Edits to a minibinder against a VRR-NUC domain-containing protein

The target is a bacterial VRR-NUC domain-containing protein: MEKKVERYLVNRVERMGGLCVKFPPLFFAGFPDRIVLLPGARIIFVETKDKGKKPTVLQVRIHGKLKGMGFRVEVLDRKESIDEFMLTL

The starting design is a 64-residue minibinder: MSEELKRDLRKIRRAFARIFETLGREEGIPELATPELREIPVNKHVGIIEPKLVEQARRRAAAQ

A model of the two together, with the target as the first chain:
Amino acid sequence: MEKKVERYLVNRVERMGGLCVKFPPLFFAGFPDRIVLLPGARIIFVETKDKGKKPTVLQVRIHGKLKGMGFRVEVLDRKESIDEFMLTL
Amino acid sequence: MSEELKRDLRKIRRAFARIFETLGREEGIPELATPELREIPVNKHVGIIEPKLVEQARRRAAAQ
Repeated sequence: MEKKVERYLVNRVERMGGLCVKFPPLFFAGFPDRIVLLPGARIIFVETKDKGKKPTVLQVRIHGKLKGMGFRVEVLDRKESIDEFMLTL
Repeated sequence: MSEELKRDLRKIRRAFARIFETLGREEGIPELATPELREIPVNKHVGIIEPKLVEQARRRAAAQ
């Protein structure tokens, strides 16, 4: 399920001319697993989850620090949420 | 990948250096302070941070 969601996100981002880069999970526990890079030096962090799953407490803490630095962080667990996310880009 | 995105990735690299410096300090993860991990590769070899950069960061942290 998570791999389907992740693949869908990557495909949607690449079709619009962006990059969806994977962050290595063993290096920084709680860091978002995908980094969306768009023209205009836009950076959006994305945590992909299996349908209905929530971020861990550590993930929420790290997400909060990124948001406090002014970065957008999204948690996406289904194609519908990815479609909504893509409309904001 | 568009040429505009490639030009902007230098700005993105600087933003990541700031992110990793701040989070490394706040979370006590000295590996994040290394220059090797402040880069995001952007061309056909893009997709993950290079494994050897992770290994170098681990070695540096173990040396402290």

All structures and binding outcomes here are computational estimates, and none has been measured.

The first mutant of the starting design, the initial parent, carries p.Thr22Glu, and predicted affinity decreases. Thr22, in the binder's first helix, rests against target Met69, whereas the mutant cannot be placed reliably. A charged carboxylate is probably a poor partner for that nonpolar side chain.

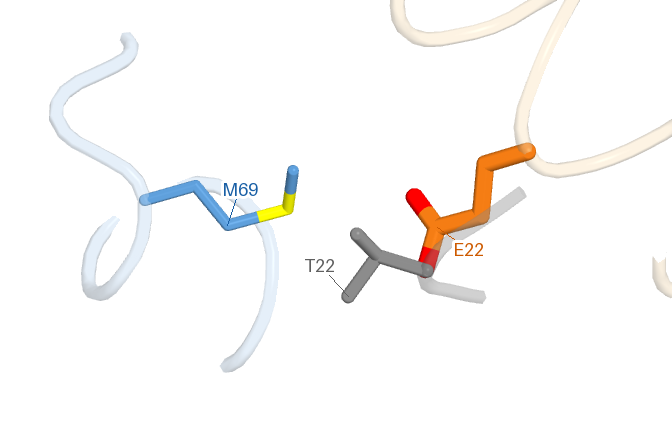
The p.Thr22Glu mutant is laid onto the parent's pose near target Met69, with the old side chain gray, the new one orange and the target residue blue. Only one of the repeated predictions is pictured each time, with dashes for its possible hydrogen bonds; only those that persist from model to model count as bonds in the text.

With p.Met1Phe, predicted affinity is essentially unchanged, and the parent stays. Neither side chain makes a lasting target contact from the binder's N-terminus. Elsewhere, binder Leu23 picks up target Met69, to no evident benefit.

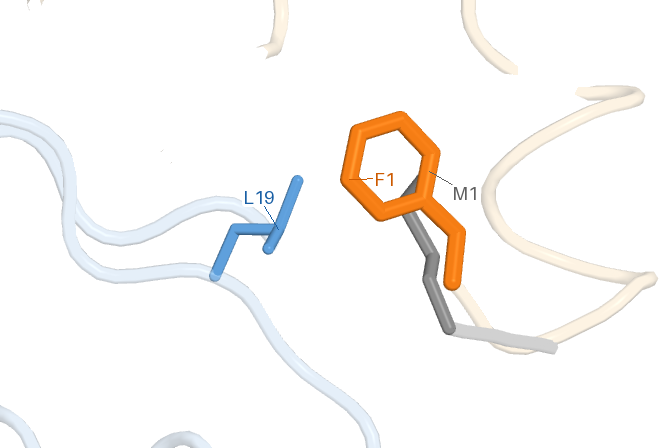
The p.Met1Phe edit is shown with target Leu19.

The edit p.Glu26Trp decreases predicted affinity. Glu26, in the first helix, forms a salt bridge with target Lys65. A neutral indole cannot replace that charge pair, which may be why the mutant's binding mode is uncertain.

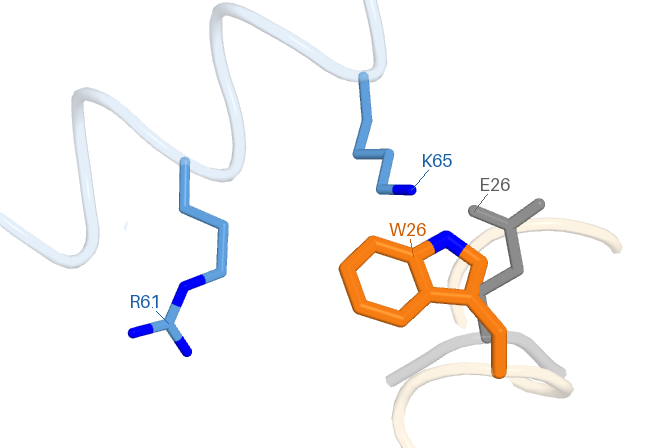
The p.Glu26Trp edit is shown with target Arg61 and Lys65.

For p.Leu23Asp, predicted affinity decreases sharply. Leu23 extends from the first helix to target Phe28, Phe31 and Lys65, and no dependable pose emerges with aspartate. Burying a short, charged side chain against two aromatic rings is likely costly.

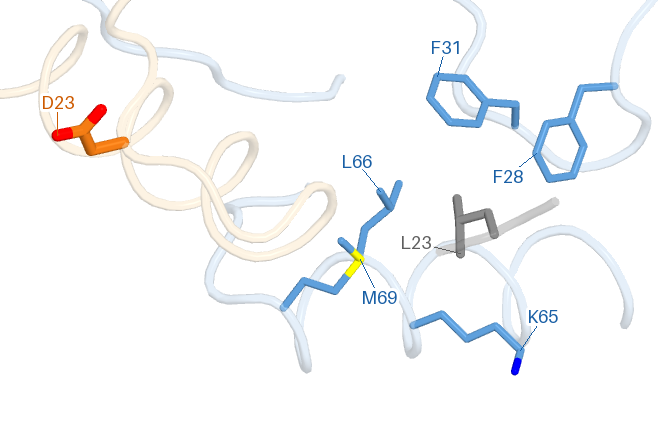
The p.Leu23Asp mutant is laid onto the parent's pose among target Phe28, Phe31, Lys65, Leu66 and Met69.

Next, p.Asp8Asn leaves predicted affinity about level and is not kept. Early in the first helix, asparagine still lies against target Gly40 and Ala41 but lacks aspartate's hydrogen bond to the Gly40 backbone. Binder Leu23 also loses target Phe31. Neither the hydrogen bond nor the charge appears essential.

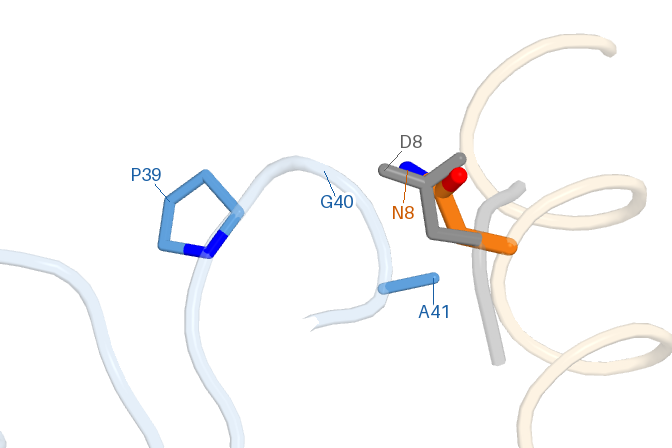
The p.Asp8Asn edit is shown with target Pro39, Gly40 and Ala41.

Combining p.Ile19Phe with p.Glu26Tyr decreases predicted affinity. In the parent's first helix, Ile19 nestles among target Phe31, Phe45, Leu66, Met69 and Phe71, while the mutant's placement is unresolved. Phenylalanine may crowd that hydrophobic pocket, and tyrosine cannot form the salt bridge to target Lys65, but the two effects cannot be separated.

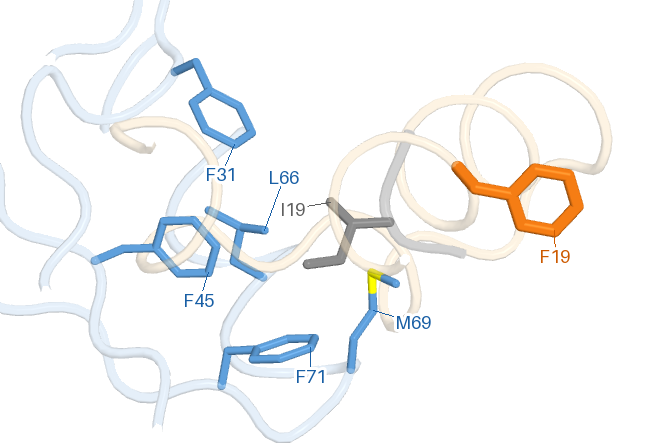
The p.Ile19Phe edit is laid onto the parent's pose among target Phe31, Phe45, Leu66, Met69 and Phe71.

With p.Glu27Arg, predicted affinity decreases. Glu27, late in the first helix, forms salt bridges with target Arg61 and Lys65 and touches Ile62. The mutant has no well-defined pose, plausibly because arginine brings a positive charge to an already positive patch.

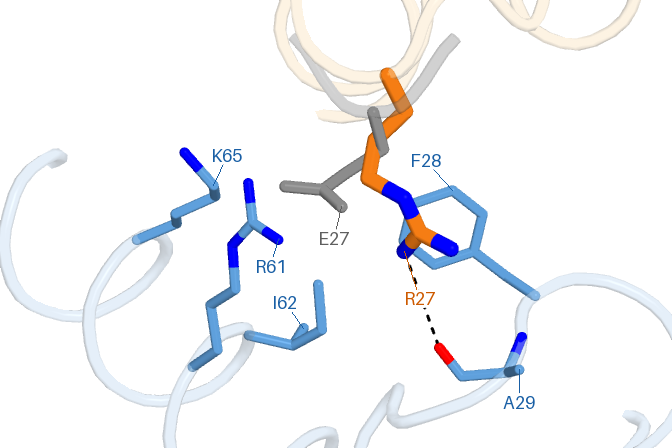
The p.Glu27Arg edit is shown with target Phe28, Ala29, Arg61, Ile62 and Lys65.

The pair p.Phe16Gln and p.Glu26Tyr brings a decrease in predicted affinity. Phe16, in the first helix, covers target Ile35, Ile43 and Phe45, and the mutant's contacts cannot be assigned with confidence. Polar glutamine probably suits this oily surface poorly, though removing the binder's Glu26 salt bridge could also account for the result.

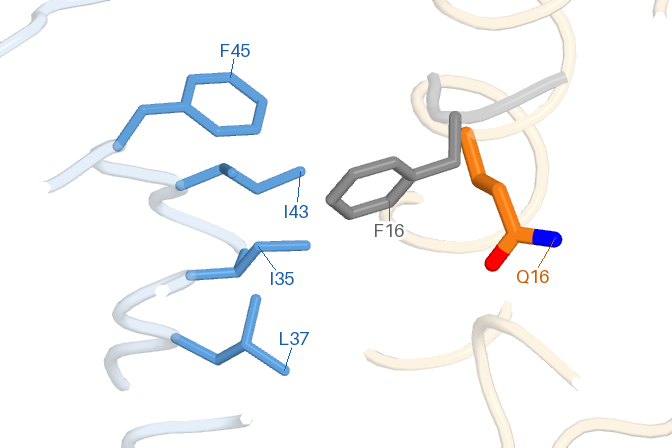
The p.Phe16Gln edit is shown with target Ile35, Leu37, Ile43 and Phe45.

In the p.Asp8Thr mutant, predicted affinity decreases. Aspartate's contacts with target Gly40 and Ala41 give way to an uncertain pose. Since asparagine drops both charge and hydrogen bond without penalty, the likelier problem is threonine's branch near the backbone, which may fit the helix or this close approach poorly.

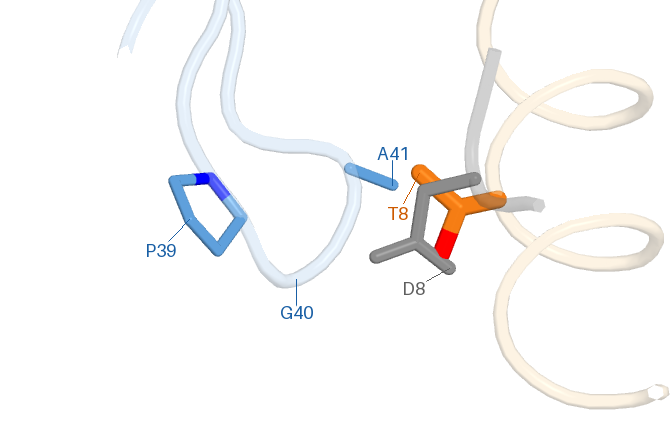
The p.Asp8Thr edit is shown with target Pro39, Gly40 and Ala41.

Together, p.Leu37Ser and p.Lys44Thr increase predicted affinity, and this mutant becomes the parent. Both lie in the second helix. Binder Leu37 touches target Phe27, but serine has no steady contact, nor does either residue at position 44. The binder shifts, bringing its Phe20, Leu23 and Pro41 against target Phe28, Met69 and Phe27, respectively, while its Ile12, Phe16 and Ile19 ease away from target Leu37, Ile43 and Met69. The gain may come from this resettling, and neither edit can be credited alone.

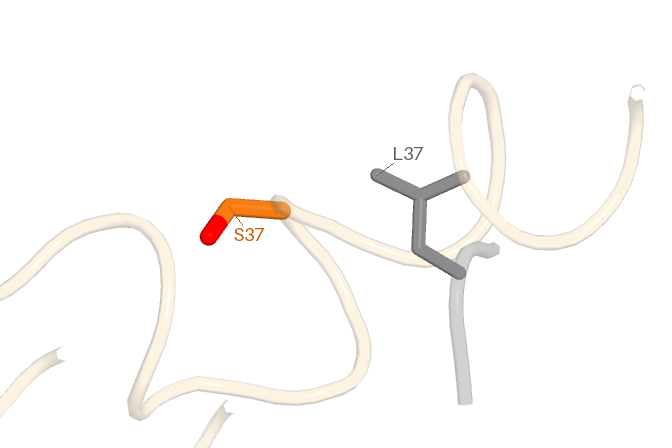
The p.Leu37Ser edit is shown with the old binder laid onto the new pose and no target residue near enough to draw.

On this parent, p.Glu26Asp with p.Leu53Asp decreases predicted affinity. Asp26 keeps the salt bridge to target Lys65, and Asp53, in the second helix, still meets target Leu19. However, binder Phe20 and Lys52 lose target Phe27 and Leu19, and binder Gln56 loses its hydrogen bond to the target's Gly17 backbone. A carboxylate against leucine may loosen the second helix's hold, although the shorter acid at position 26 could contribute.

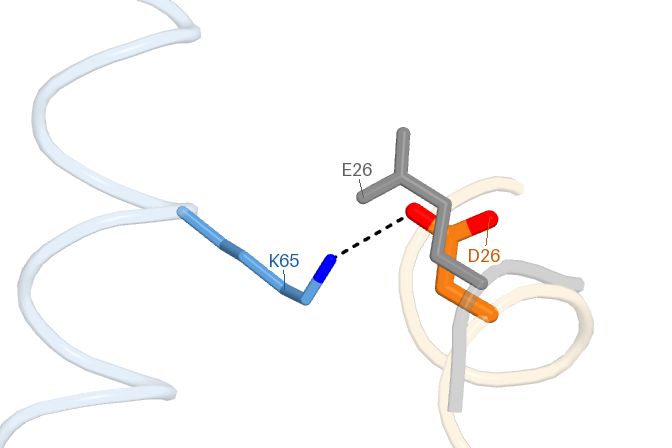
The p.Glu26Asp edit is shown with target Lys65.

The edit p.Glu26Met causes a large decrease in predicted affinity. Methionine is roughly as long as glutamate but cannot form the salt bridge with target Lys65, and the mutant docks unconvincingly. Alongside the tryptophan result, this suggests that position 26 depends on its negative charge.

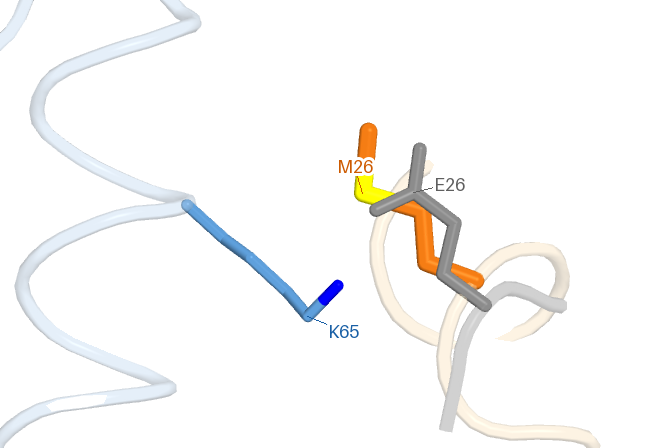
The p.Glu26Met edit is shown with target Lys65.

When p.Glu27Trp is joined with p.Leu53Met, predicted affinity decreases steeply. In the parent, Glu27 pairs with target Arg61 and Lys65, and Leu53 leans on target Leu19; the mutant yields no trustworthy arrangement. Losing two salt bridges seems more damaging than exchanging similar hydrophobic residues, but neither edit is tested alone.

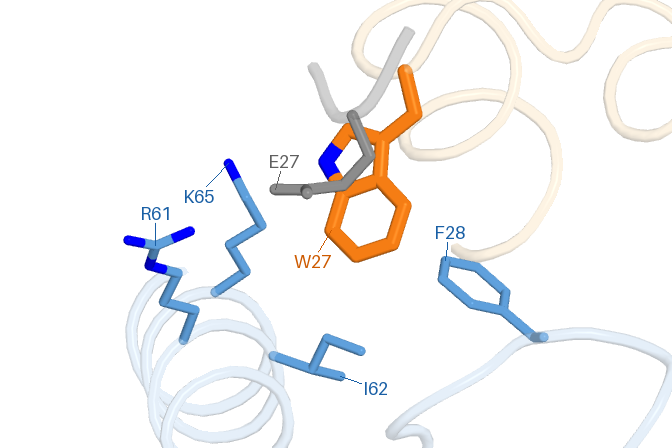
The p.Glu27Trp edit is shown with target Phe28, Arg61, Ile62 and Lys65.

For p.Ile12Tyr, predicted affinity decreases. Ile12, in the first helix, only grazes target Leu37, Ala41 and Ile43, whereas tyrosine presses on all three and hydrogen bonds to the target's Leu38 backbone. These local gains do not explain the result. The binder also moves: its Ile19 regains target Met69, but its Phe20, Leu23 and Pro41 lose target Phe28, Met69 and Phe27. The larger ring may cost a better fit elsewhere.

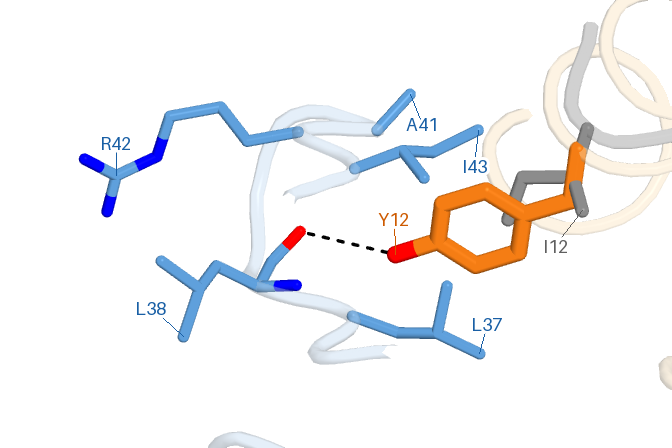
The p.Ile12Tyr edit is shown with target Leu37, Leu38, Ala41, Arg42 and Ile43.

With p.Pro41Phe, predicted affinity increases greatly, and the edit joins the parent. Proline in the second helix touches only target Phe27, while phenylalanine reaches both Phe27 and Phe28. Aromatic packing probably helps, and removing proline may also steady the helix. Binder Ile12 and Ile19 regain target Leu37 and Met69, binder Phe16 trades target Ile35 for Phe31, and binder Phe20 loses target Phe23 and Phe27.

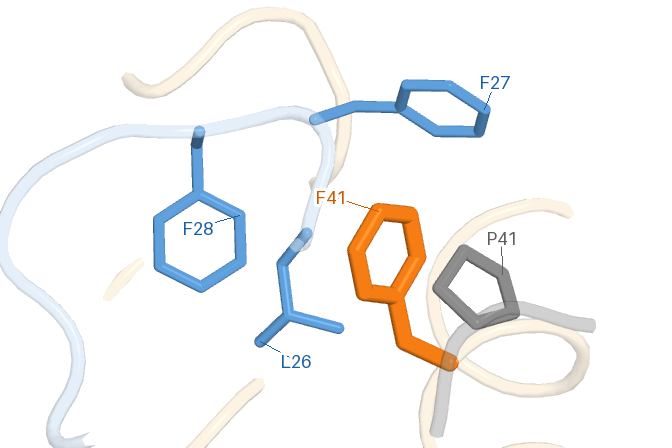
The p.Pro41Phe edit is shown with target Leu26, Phe27 and Phe28, with the old binder laid onto the new pose.

Adding p.Gly24Val increases predicted affinity, and the edit is kept. Glycine in the first helix has no stable target contact, whereas valine reaches target Phe28, apparently filling space beside the ring. Binder Phe20, Glu26 and Glu27 gain packing against target Phe27, Lys65 and Ile62, respectively. Binder Phe16 and Phe20 lose target Phe31, and Glu27 loses its packing against target Arg61 while keeping the salt bridge.

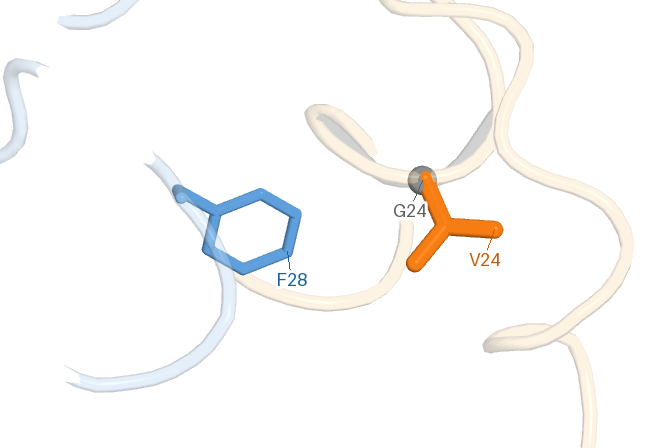
The p.Gly24Val edit is shown with target Phe28.

The best design carries p.Gly24Val, p.Leu37Ser, p.Pro41Phe and p.Lys44Thr, with a confidently modelled interface and far higher predicted affinity than the start: MSEELKRDLRKIRRAFARIFETLVREEGIPELATPESREIFVNTHVGIIEPKLVEQARRRAAAQ

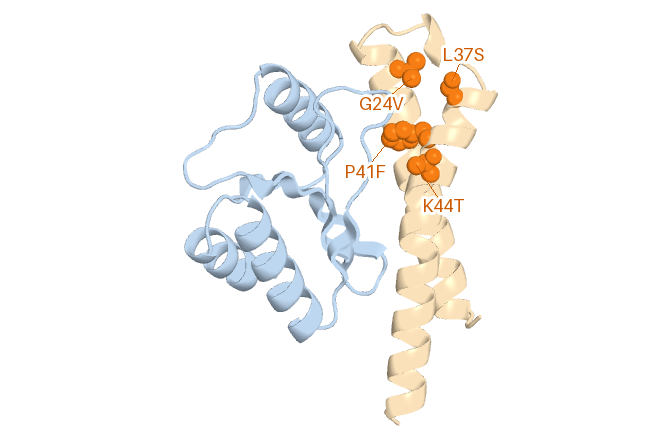
The final complex shows the target in pale blue, the binder in pale orange and the side chains that differ from the start as orange spheres.

The predictions favor a binder that covers the target's aromatic loop, Phe27, Phe28 and Phe31, with nonpolar side chains. Binder Phe20, Leu23, Ile29 and Leu32 provide that cover, and an aromatic ring at position 41 and a small hydrophobic residue at 24 improve it. Binder Ile12, Phe16 and Ile19 occupy the adjoining hydrophobic surface, including target Ile43, Phe45 and Phe71, while Ile48, Ile49 and Leu53 extend the contact along the second helix. Serine at 37 and threonine at 44 are supported only as a pair.

Beside this core, the predictions favor acids at binder positions 26 and 27, both facing target Lys65 and the latter also Arg61. Position 8 accepts aspartate or asparagine. They disfavor neutralizing or reversing the acidic pair, placing acids at 22 or 23, threonine at 8, and tyrosine at 12 despite its added contacts. Phenylalanine at 19, glutamine at 16 and aspartate at 53 also look unfavorable, though each appears only alongside another edit.